Nanobody mutations at an arginine-bearing site of acyl dehydratase

An arginine, one of two on the same loop, marked the site studied on acyl dehydratase from Actinomycetes. The binder was a nanobody, numbered sequentially along its chain. All structures and binding outcomes were computed, with no affinity measurement behind them.

Target sequence: MELPVQTYRVTRADLVRYAGASGDFNPIHWSDRTATGVGLPGVIAHGMFTMALVGRAVAGWAGSPDAVVDFGVRFTRPVVVPDTDEGTEIEVAAVVKEVTEDGLTRLDITATCRGEKVLSQARALVRTTR

Starting nanobody: QVQLQESGGGLVQAGGSLRLSCAASGNISNIYTRGWYRQAPGKERELVAGIDYDGRINYADSVKGRFTISRDNAKNTVYLQMNSLKPEDTAVYYCAVLELDADGSGAVTPYWGQGTQVTVSS

The two are predicted to dock like this:
């Protein structure tokens, strides 16, 4: 069973706000010169920012953040964010893998940017309230 | 911990050729890119040639058609074949590897070799 796809726009301004909030000022998140100097195509989103968007999608599908029992991801590709007003988009999709007798639902999650997966082993376990 | 060792640099006459090698050792969990960079005196370090995670190869415009990057995954080694060398190619050449998500946080970690000097005489 597929859940409704969630789409998130990500801009350079979003990354500036996240850097301030998280305290992660690594210049690969705000300087194209620095990012390209270490072999990236350009400025990238913080990995934890991408994880937070996926977590938001999971909480939305579950109906509440309190319903999220377990959530985990690994990172396989950076999210490149161009210096444009449009930025880029992250699509988050999930399929129901398993529903337990106690009403726990296991989700297998896919996150993509420009058609490429950016996470692996993205999974959640959620409780549906009655 | 990743360690990179370059070899193959030296002095060569203009028009000549050199082949650089970069052997990687240590635990590397997820290589995003690997490549060759160079830094001439008084200049910023620049990408020369790189291989990304999809296997796509890119070259700096100044070396296209003259330099070829290749890899031997069995030996965990990256090569740079440099042909038709010019005095402008004189620089310290660095091997680099970019590791993704070594600690589970999605962090990107660059590793750099010590560098090998390439000098092209006129």
């Amino acid at each position: 069973m597929e859940l409704p796809v969630q789409t998130y726009r990500v801009t350079r301004a979003d990354l500036v706000r996240y850097a301030g909030a998280s305290g992660d000022f690594n210049p690969i998140h705000w300087s194209d010169r620095t990012a390209t100097g270490v072999g990236l195509p350009g400025v990238i989103a913080h990995g934890m920012f991408t994880m937070a968007l996926v977590g938001r999608a999971v909480a939305g599908w579950a109906g509440s953040p309190d319903a999220v029992v377990d959530f985990g991801v690994r990172f396989t590709r950076p999210v490149v964010v161009p210096d444009t007003d449009e930025g880029t988009e992250i699509e988050v999709a999930a399929v129901v893998k398993e529903v337990t007798e106690d009403g726990l639902t296991r989700l297998d999650i896919t996150a993509t940017c420009r058609g490429e997966k950016v996470l692996s082993q993205a999974r959640a376990l959620v409780r549906t309230t009655r | 911990q990743v360690q990179l060792q370059e070899s193959g640099g030296g002095l060569v006459q203009a028009g000549g050729s050199l082949r650089l090698s970069c052997a990687a050792s240590g635990n590397i969990s997820n290589i995003y890119t690997r490549g060759w960079y160079r830094q001439a005196p008084g200049k910023e370090r620049e990408l020369v040639a790189g291989i990304d995670y999809d296997g796509r190869i890119n070259y700096a415009d100044s070396v296209k058609g003259r330099f070829t990057i290749s890899r031997d995954n069995a030996k965990n080694t990256v090569y740079l074949q440099m042909n038709s060398l010019k005095p402008e190619d004189t620089a310290v050449y660095y091997c680099a590897v970019l590791e993704l998500d070594a600690d589970g946080s999605g962090a990107v970690t660059p590793y750099w070799g010590q560098g090998t000097q390439v000098t092209v005489s006129s």

In the starting model, the nanobody's CDR3 loop ran along target residues R74 to R77 and also reached target I28, V38, G39 and L40. CDR1 lay against target L40 and P78, CDR2 met target R77, and the framework contacted target G37 and G39. Each design was made from the best one so far, called the parent, and compared with it. All mutations were in the binder.

Design 1. Y53E+S105T+P110Q changed CDR2 and CDR3. Y53 had rested against target R77 and hydrogen-bonded to it, S105 had grazed target G47, M48 and F75, and P110 had lacked a stable contact. The variant was predicted to bind the target better and became the parent. T105 lay against target M48 and Q110 against target V38, while E53 had no lasting partner. Threonine's extra methyl group and glutamine's reach may have improved the fit to these nonpolar helical residues, but no mutation could be credited individually.

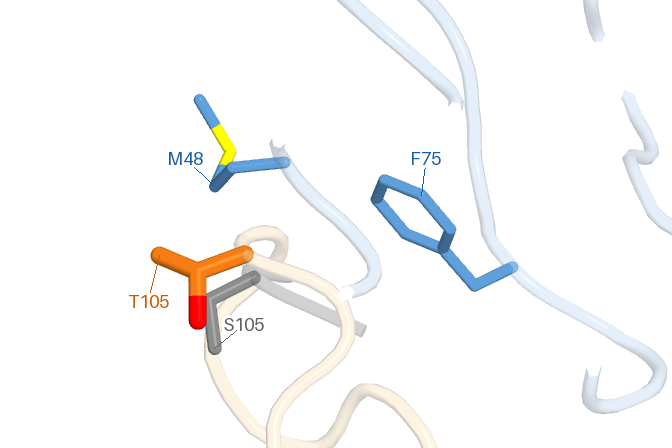
S105T beside target M48 and F75, with the old side chain gray, the new one orange and target residues blue. Only one of the repeated predictions is pictured each time, with dashes for its possible hydrogen bonds; a bond that most other predictions lack is treated as absent in the text.

Design 2. G106D replaced a CDR3 glycine that had lightly touched target G47 and F75. Computationally, the binder carrying it bound very unfavorably compared with the parent, which was kept. No reliable binding arrangement emerged, so new contacts could not be assigned. Glycine has no side chain and permits unusual backbone angles, and the loop may have needed either property here.

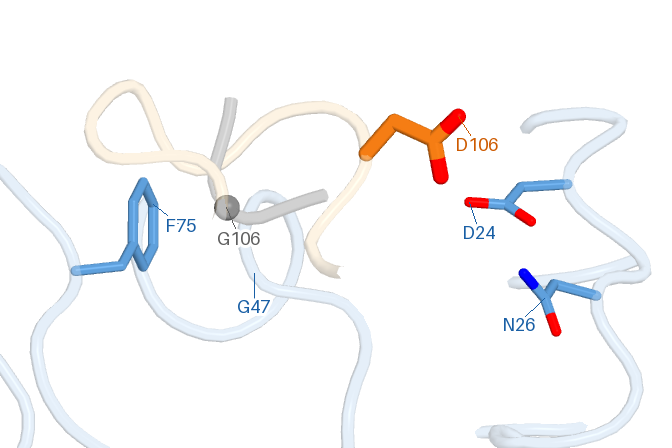
G106D overlaid on the parent's pose, with target D24, N26, G47 and F75.

Design 3. L98K+G104A+T105L altered CDR3, where L98 had contacted target V38 and L40, G104 had brushed target R74 and F75, and T105 had rested on target M48. Predicted binding deteriorated sharply, and the parent was retained. The complex could not be modelled with confidence. A charged lysine on a nonpolar patch, or added bulk at 104 and 105, could have been responsible, but the effects were not separable.

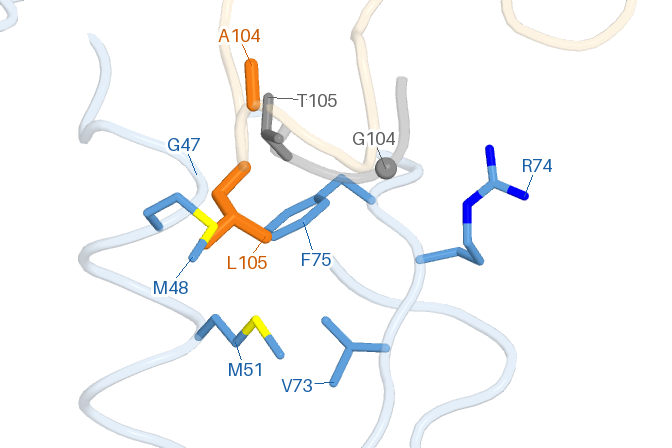
T105L and G104A overlaid on the parent's pose, near target M48, R74 and F75.

Design 4. Y32F+G104A+G106D removed the hydroxyl from a CDR1 tyrosine lying against target L40, R77 and P78, and replaced both CDR3 glycines that skimmed target F75. With these in place, the modelled binder fell far short of the parent and was set aside. F32 contacted target L40, P41 and P78, and A104 still grazed target F75. D106 met target H29 and H46 and hydrogen-bonded to target H29 and the G47 backbone, but sat near the like charge of target D24. Binder D101 lost its salt bridge to target R74 and its hydrogen bonds to target R74 and F75, while binder D103 and A102 picked up bonds to those residues. CDR3 had apparently shifted, and its new bonds did not seem to repay the cost.

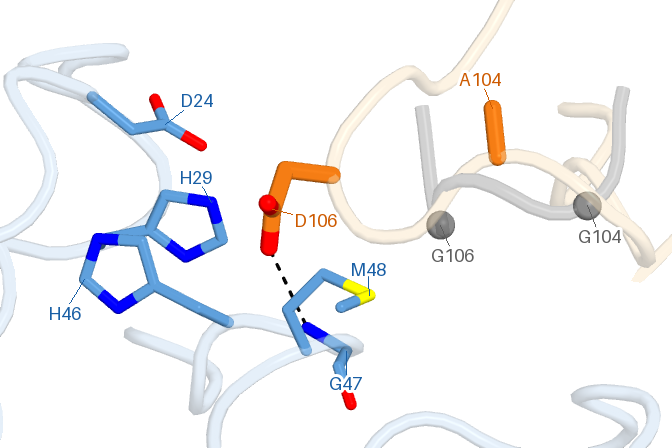
G106D and G104A, with the parent overlaid on the new pose, near target D24, H29, H46 and G47.

Design 5. D54G+L100G+G106Q changed a CDR2 aspartate that had formed a salt bridge with target R77 near target E116, a CDR3 leucine lying along target F75 to R77, and the glycine beside target G47. The variant was predicted to bind far worse, leaving the parent unchanged. Its position on the target was uncertain. Losing a charge pair, losing nonpolar surface and crowding position 106 were all plausible causes.

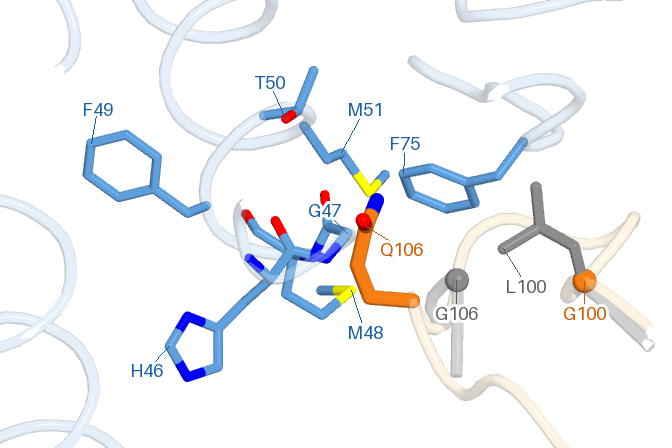
G106Q and L100G overlaid on the parent's pose, near target H46, G47, M48 and F75.

Design 6. D101S shortened and neutralized a CDR3 aspartate. D101 had contacted target R74 and F75, forming a salt bridge with the arginine, a hydrogen bond to it from its own backbone, and another to the F75 backbone. In the calculation, this binder compared very unfavorably with the parent and was dropped. S101 only brushed target F75. Binder D103 took over the salt bridge, and binder A102 and T105 made backbone hydrogen bonds to target F75 and M48, respectively. The placement of the acid therefore seemed to matter, beyond simply having one near target R74.

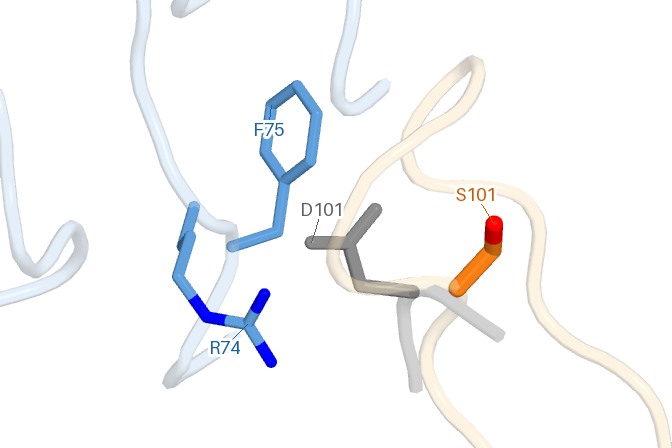
D101S beside target R74 and F75.

Design 7. D101Q exchanged the same aspartate, the partner of target R74 and F75, for a longer, neutral amide. Binding was predicted to deteriorate, and the parent stayed. Q101 kept only a glancing contact with target F75. Although glutamine can form hydrogen bonds, it reproduced none of the aspartate's, probably because it differed in both charge and length.

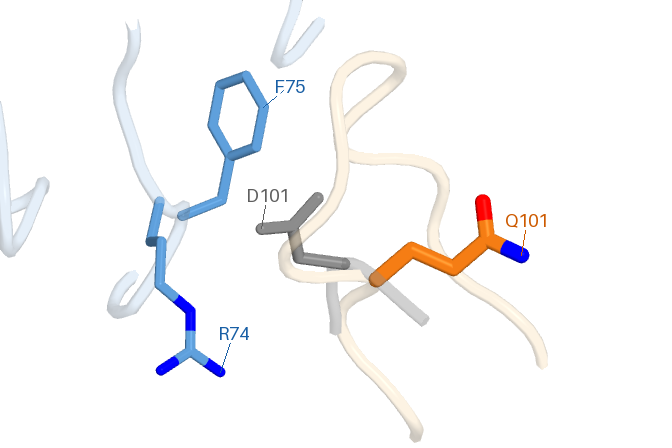
D101Q beside target R74 and F75.

Design 8. I28T placed a smaller, polar residue in CDR1, where binder I28 had made no stable contact with the target. With this mutation, the binder appeared in the model to outbind the parent, and it became the new parent. T28 made no lasting contact either. Binder L100 moved its contact from target T76 to P78, while binder Y37 lost a hydrogen bond to the target G39 backbone and binder R56 lost a salt bridge to target E116. These contacts did not explain the gain, which may have been indirect.

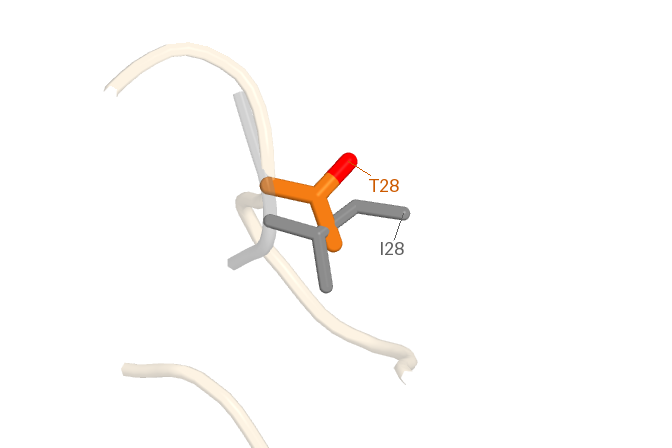
I28T, with no target residue close enough to be drawn.

Design 9. G106L put a branched, nonpolar side chain on the glycine that skimmed target G47 and F75. The variant was predicted to bind much worse and was not carried forward. It could not be placed reliably on the target. Since leucine and aspartate had each been damaging alone, the likelier problem was lack of room or lost backbone freedom, rather than charge.

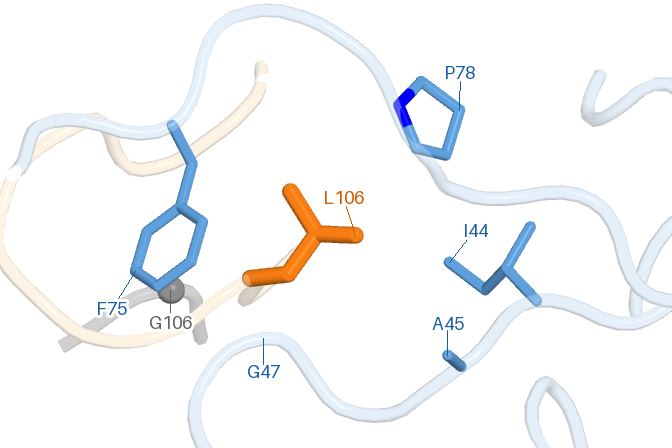
G106L overlaid on the parent's pose, with target I44, A45, G47, F75 and P78.

Design 10. D101H introduced an imidazole ring in place of the carboxylate paired with target R74, next to target F75. Computationally, this binder bound far less favorably than the parent, which was retained. H101 made only slight contact with target F75. As with serine, binder D103 paired with target R74 and binder A102 bonded to the target F75 backbone; binder L100 also slid from target P78 to T76. None of the three replacements carried a negative charge, which probably explained why none held the arginine.

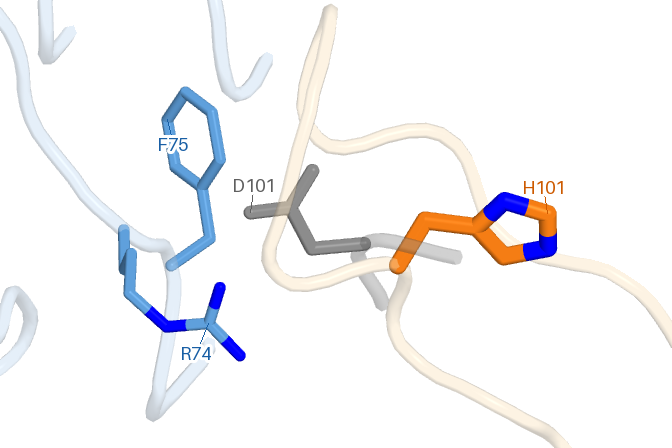
D101H beside target R74 and F75.

Design 11. D54L replaced the CDR2 aspartate that had been attracted to target R77 but lay close to the like charge of target E116. Predicted binding declined, and the parent was kept. L54 rested against target R77, binder E53 formed a salt bridge to that arginine, and binder R56 and Y37 regained their bonds to target E116 and G39. Binder L100 lost contact with target P78. Despite the recovered bonds, the direct charge pair at 54 seemed worth more than relief from the nearby repulsion.

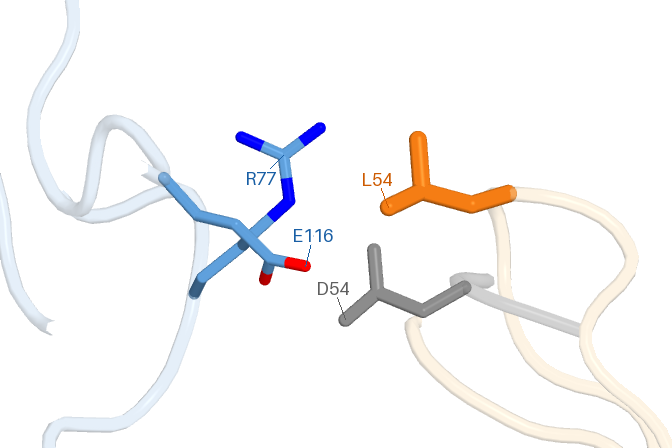
D54L with target R77 and E116.

Design 12. N58L+G104K+G106Y changed a CDR2 asparagine with no stable target contact, along with G104, which had brushed target R74 and F75, and G106, which had brushed target G47 and F75. With these in place, the binder was computed to underperform the parent by a wide margin and was discarded. No dependable model of the complex resulted. Tyrosine at 106 fitted the earlier pattern of crowding, and lysine at 104 may have repelled target R74, though neither was tested alone.

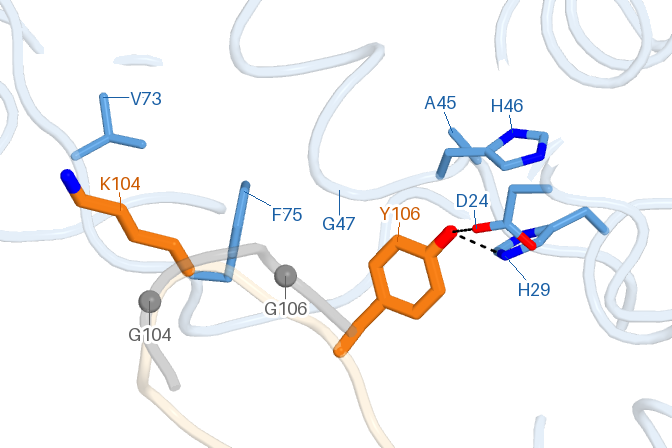
G106Y and G104K overlaid on the parent's pose, near target D24, H46, G47 and F75.

Design 13. N30S+R56E+N58G altered CDR1 and CDR2. N30 had grazed target R74, R56 had lain against target P41, and N58 had had no stable partner. The variant was predicted to bind worse, so the parent remained. S30 still grazed target R74, E56 and G58 made no lasting contact, and binder D54 no longer sat near target E116. Reversing the charge at 56 may have been costly, since arginine there had paired with target E116 in other models, but the mutations were not tested separately.

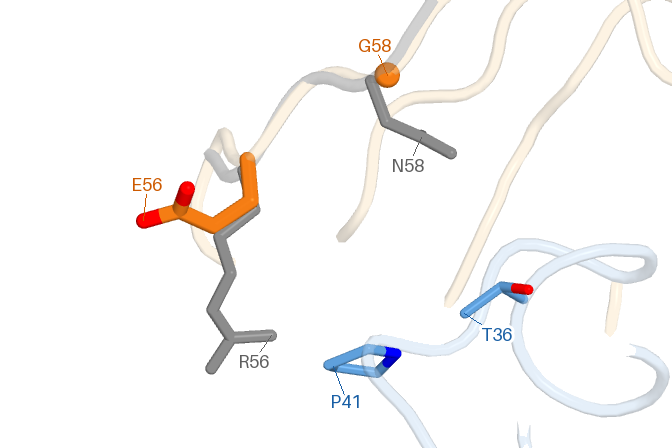
R56E and N58G with target T36 and P41.

Design 14. T33I exchanged a CDR1 threonine, in light contact with target V38 and G39, for a larger, nonpolar residue that is also beta-branched. In the calculation, this binder compared favorably with the parent and replaced it. I33 settled against target G39 and L40, while binder L98 gave up its contact with target L40. Binder R56 regained its salt bridge to target E116. Isoleucine probably covered this nonpolar stretch more fully than threonine could.

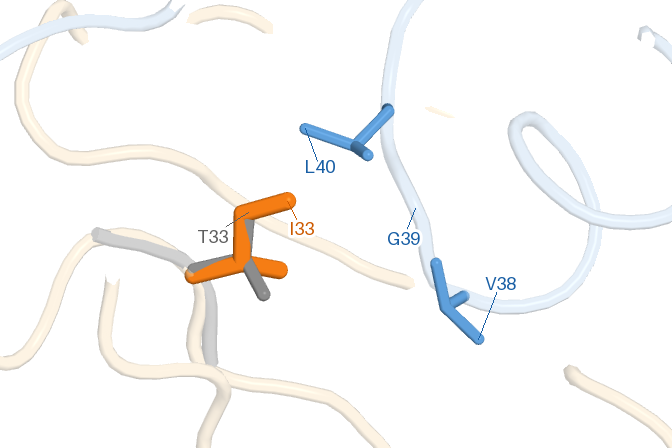
T33I with target V38, G39 and L40.

Design 15. G104Y added a large aromatic ring to the CDR3 glycine that skimmed target R74 and F75. Predicted binding deteriorated greatly, and the parent stood. Y104 only brushed target M48 and F75. Binder L100 lost its contacts with target R77 and P78, binder D101 lost its backbone hydrogen bond to target R74, and binder R56 came near the like charge of target R77. The ring seemed to displace the loop while gaining little contact itself.

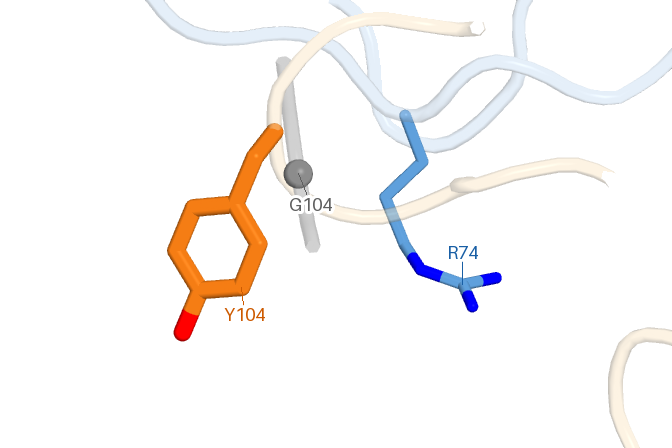
G104Y beside target R74.

Design 16. L98W enlarged the CDR3 leucine that rested on target V38. With tryptophan in place, the modelled binder badly underperformed the parent and was not kept. W98 contacted target I28 and V38 and hydrogen-bonded to the V38 backbone, but binder Q110 lost its contact with that valine. The indole may have crowded its neighbors, although the contacts alone did not account for so large a decline.

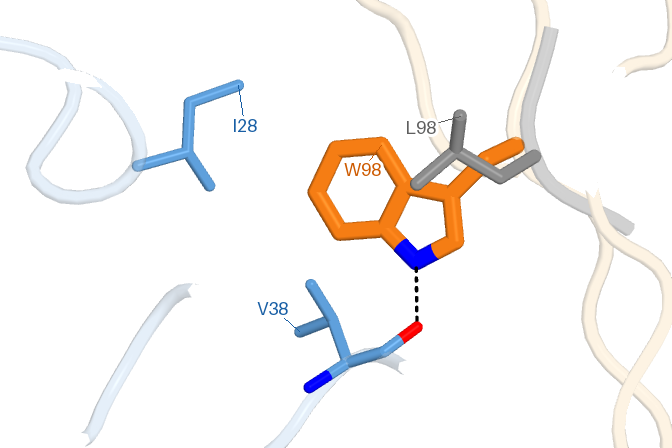
L98W with target I28 and V38.

Design 17. G104P placed a rigid ring at the glycine beside target R74 and F75. The variant was predicted to bind far worse, and the parent was retained. P104 only grazed target M48 and F75. Binder D101 lost both its salt bridge and its backbone hydrogen bond to target R74, and binder L100 moved from target P78 to F75. Proline and tyrosine had both disturbed D101, suggesting that glycine at 104 allowed the loop shape that presented this aspartate.

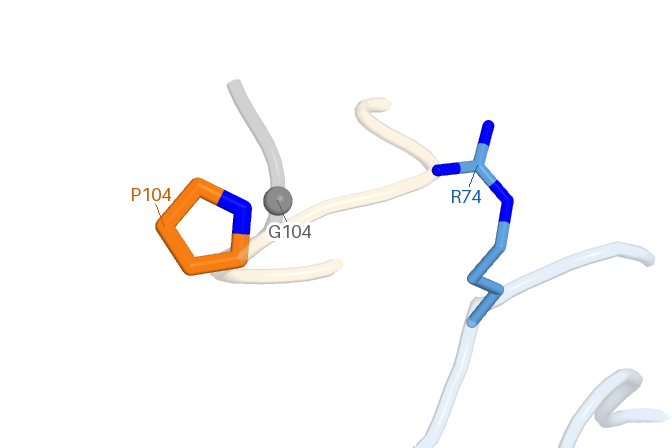
G104P beside target R74.

Design 14 was the best overall, carrying I28T+T33I+Y53E+S105T+P110Q. It was predicted to bind far better than the starting nanobody, and its interface was modelled with confidence.

Final nanobody: QVQLQESGGGLVQAGGSLRLSCAASGNTSNIYIRGWYRQAPGKERELVAGIDEDGRINYADSVKGRFTISRDNAKNTVYLQMNSLKPEDTAVYYCAVLELDADGTGAVTQYWGQGTQVTVSS

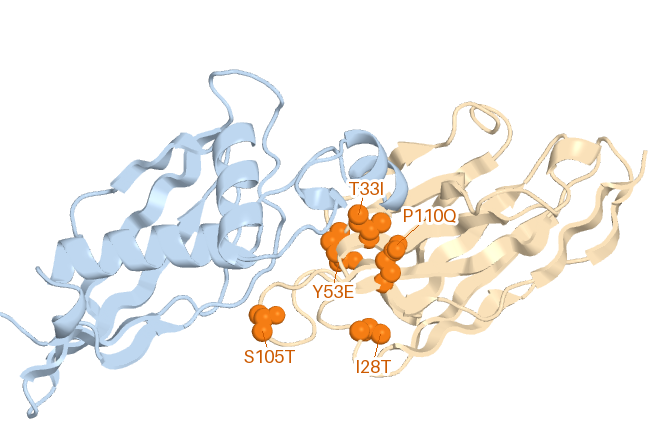
The final complex, with the target pale blue, the binder pale orange and side chains that differ from the start as orange spheres.

For this target, the predictions favored an aspartate at binder position 101, pairing with target R74 and bonding to the F75 backbone, and another at 54, pairing with target R77. In the final model, binder N30 also hydrogen-bonded to target R74 and binder R56 paired with target E116. Nonpolar contact came from binder I33 on target G39 and L40, L98 on target V38, and Y32 and L100 on target R77 and P78. Binder V108, Q110 and L47 added contacts with target I28, V38 and G37, respectively. Of these nonpolar contacts, only two were tested by single mutations, which favored isoleucine over threonine at 33 and leucine over tryptophan at 98. The predictions also favored keeping glycine at 104 and 106, despite their slight contacts. They argued against side chains at those two positions, against neutralizing either key aspartate, and against new contacts gained at the cost of shifting CDR3 on the target's R74 to P78 loop.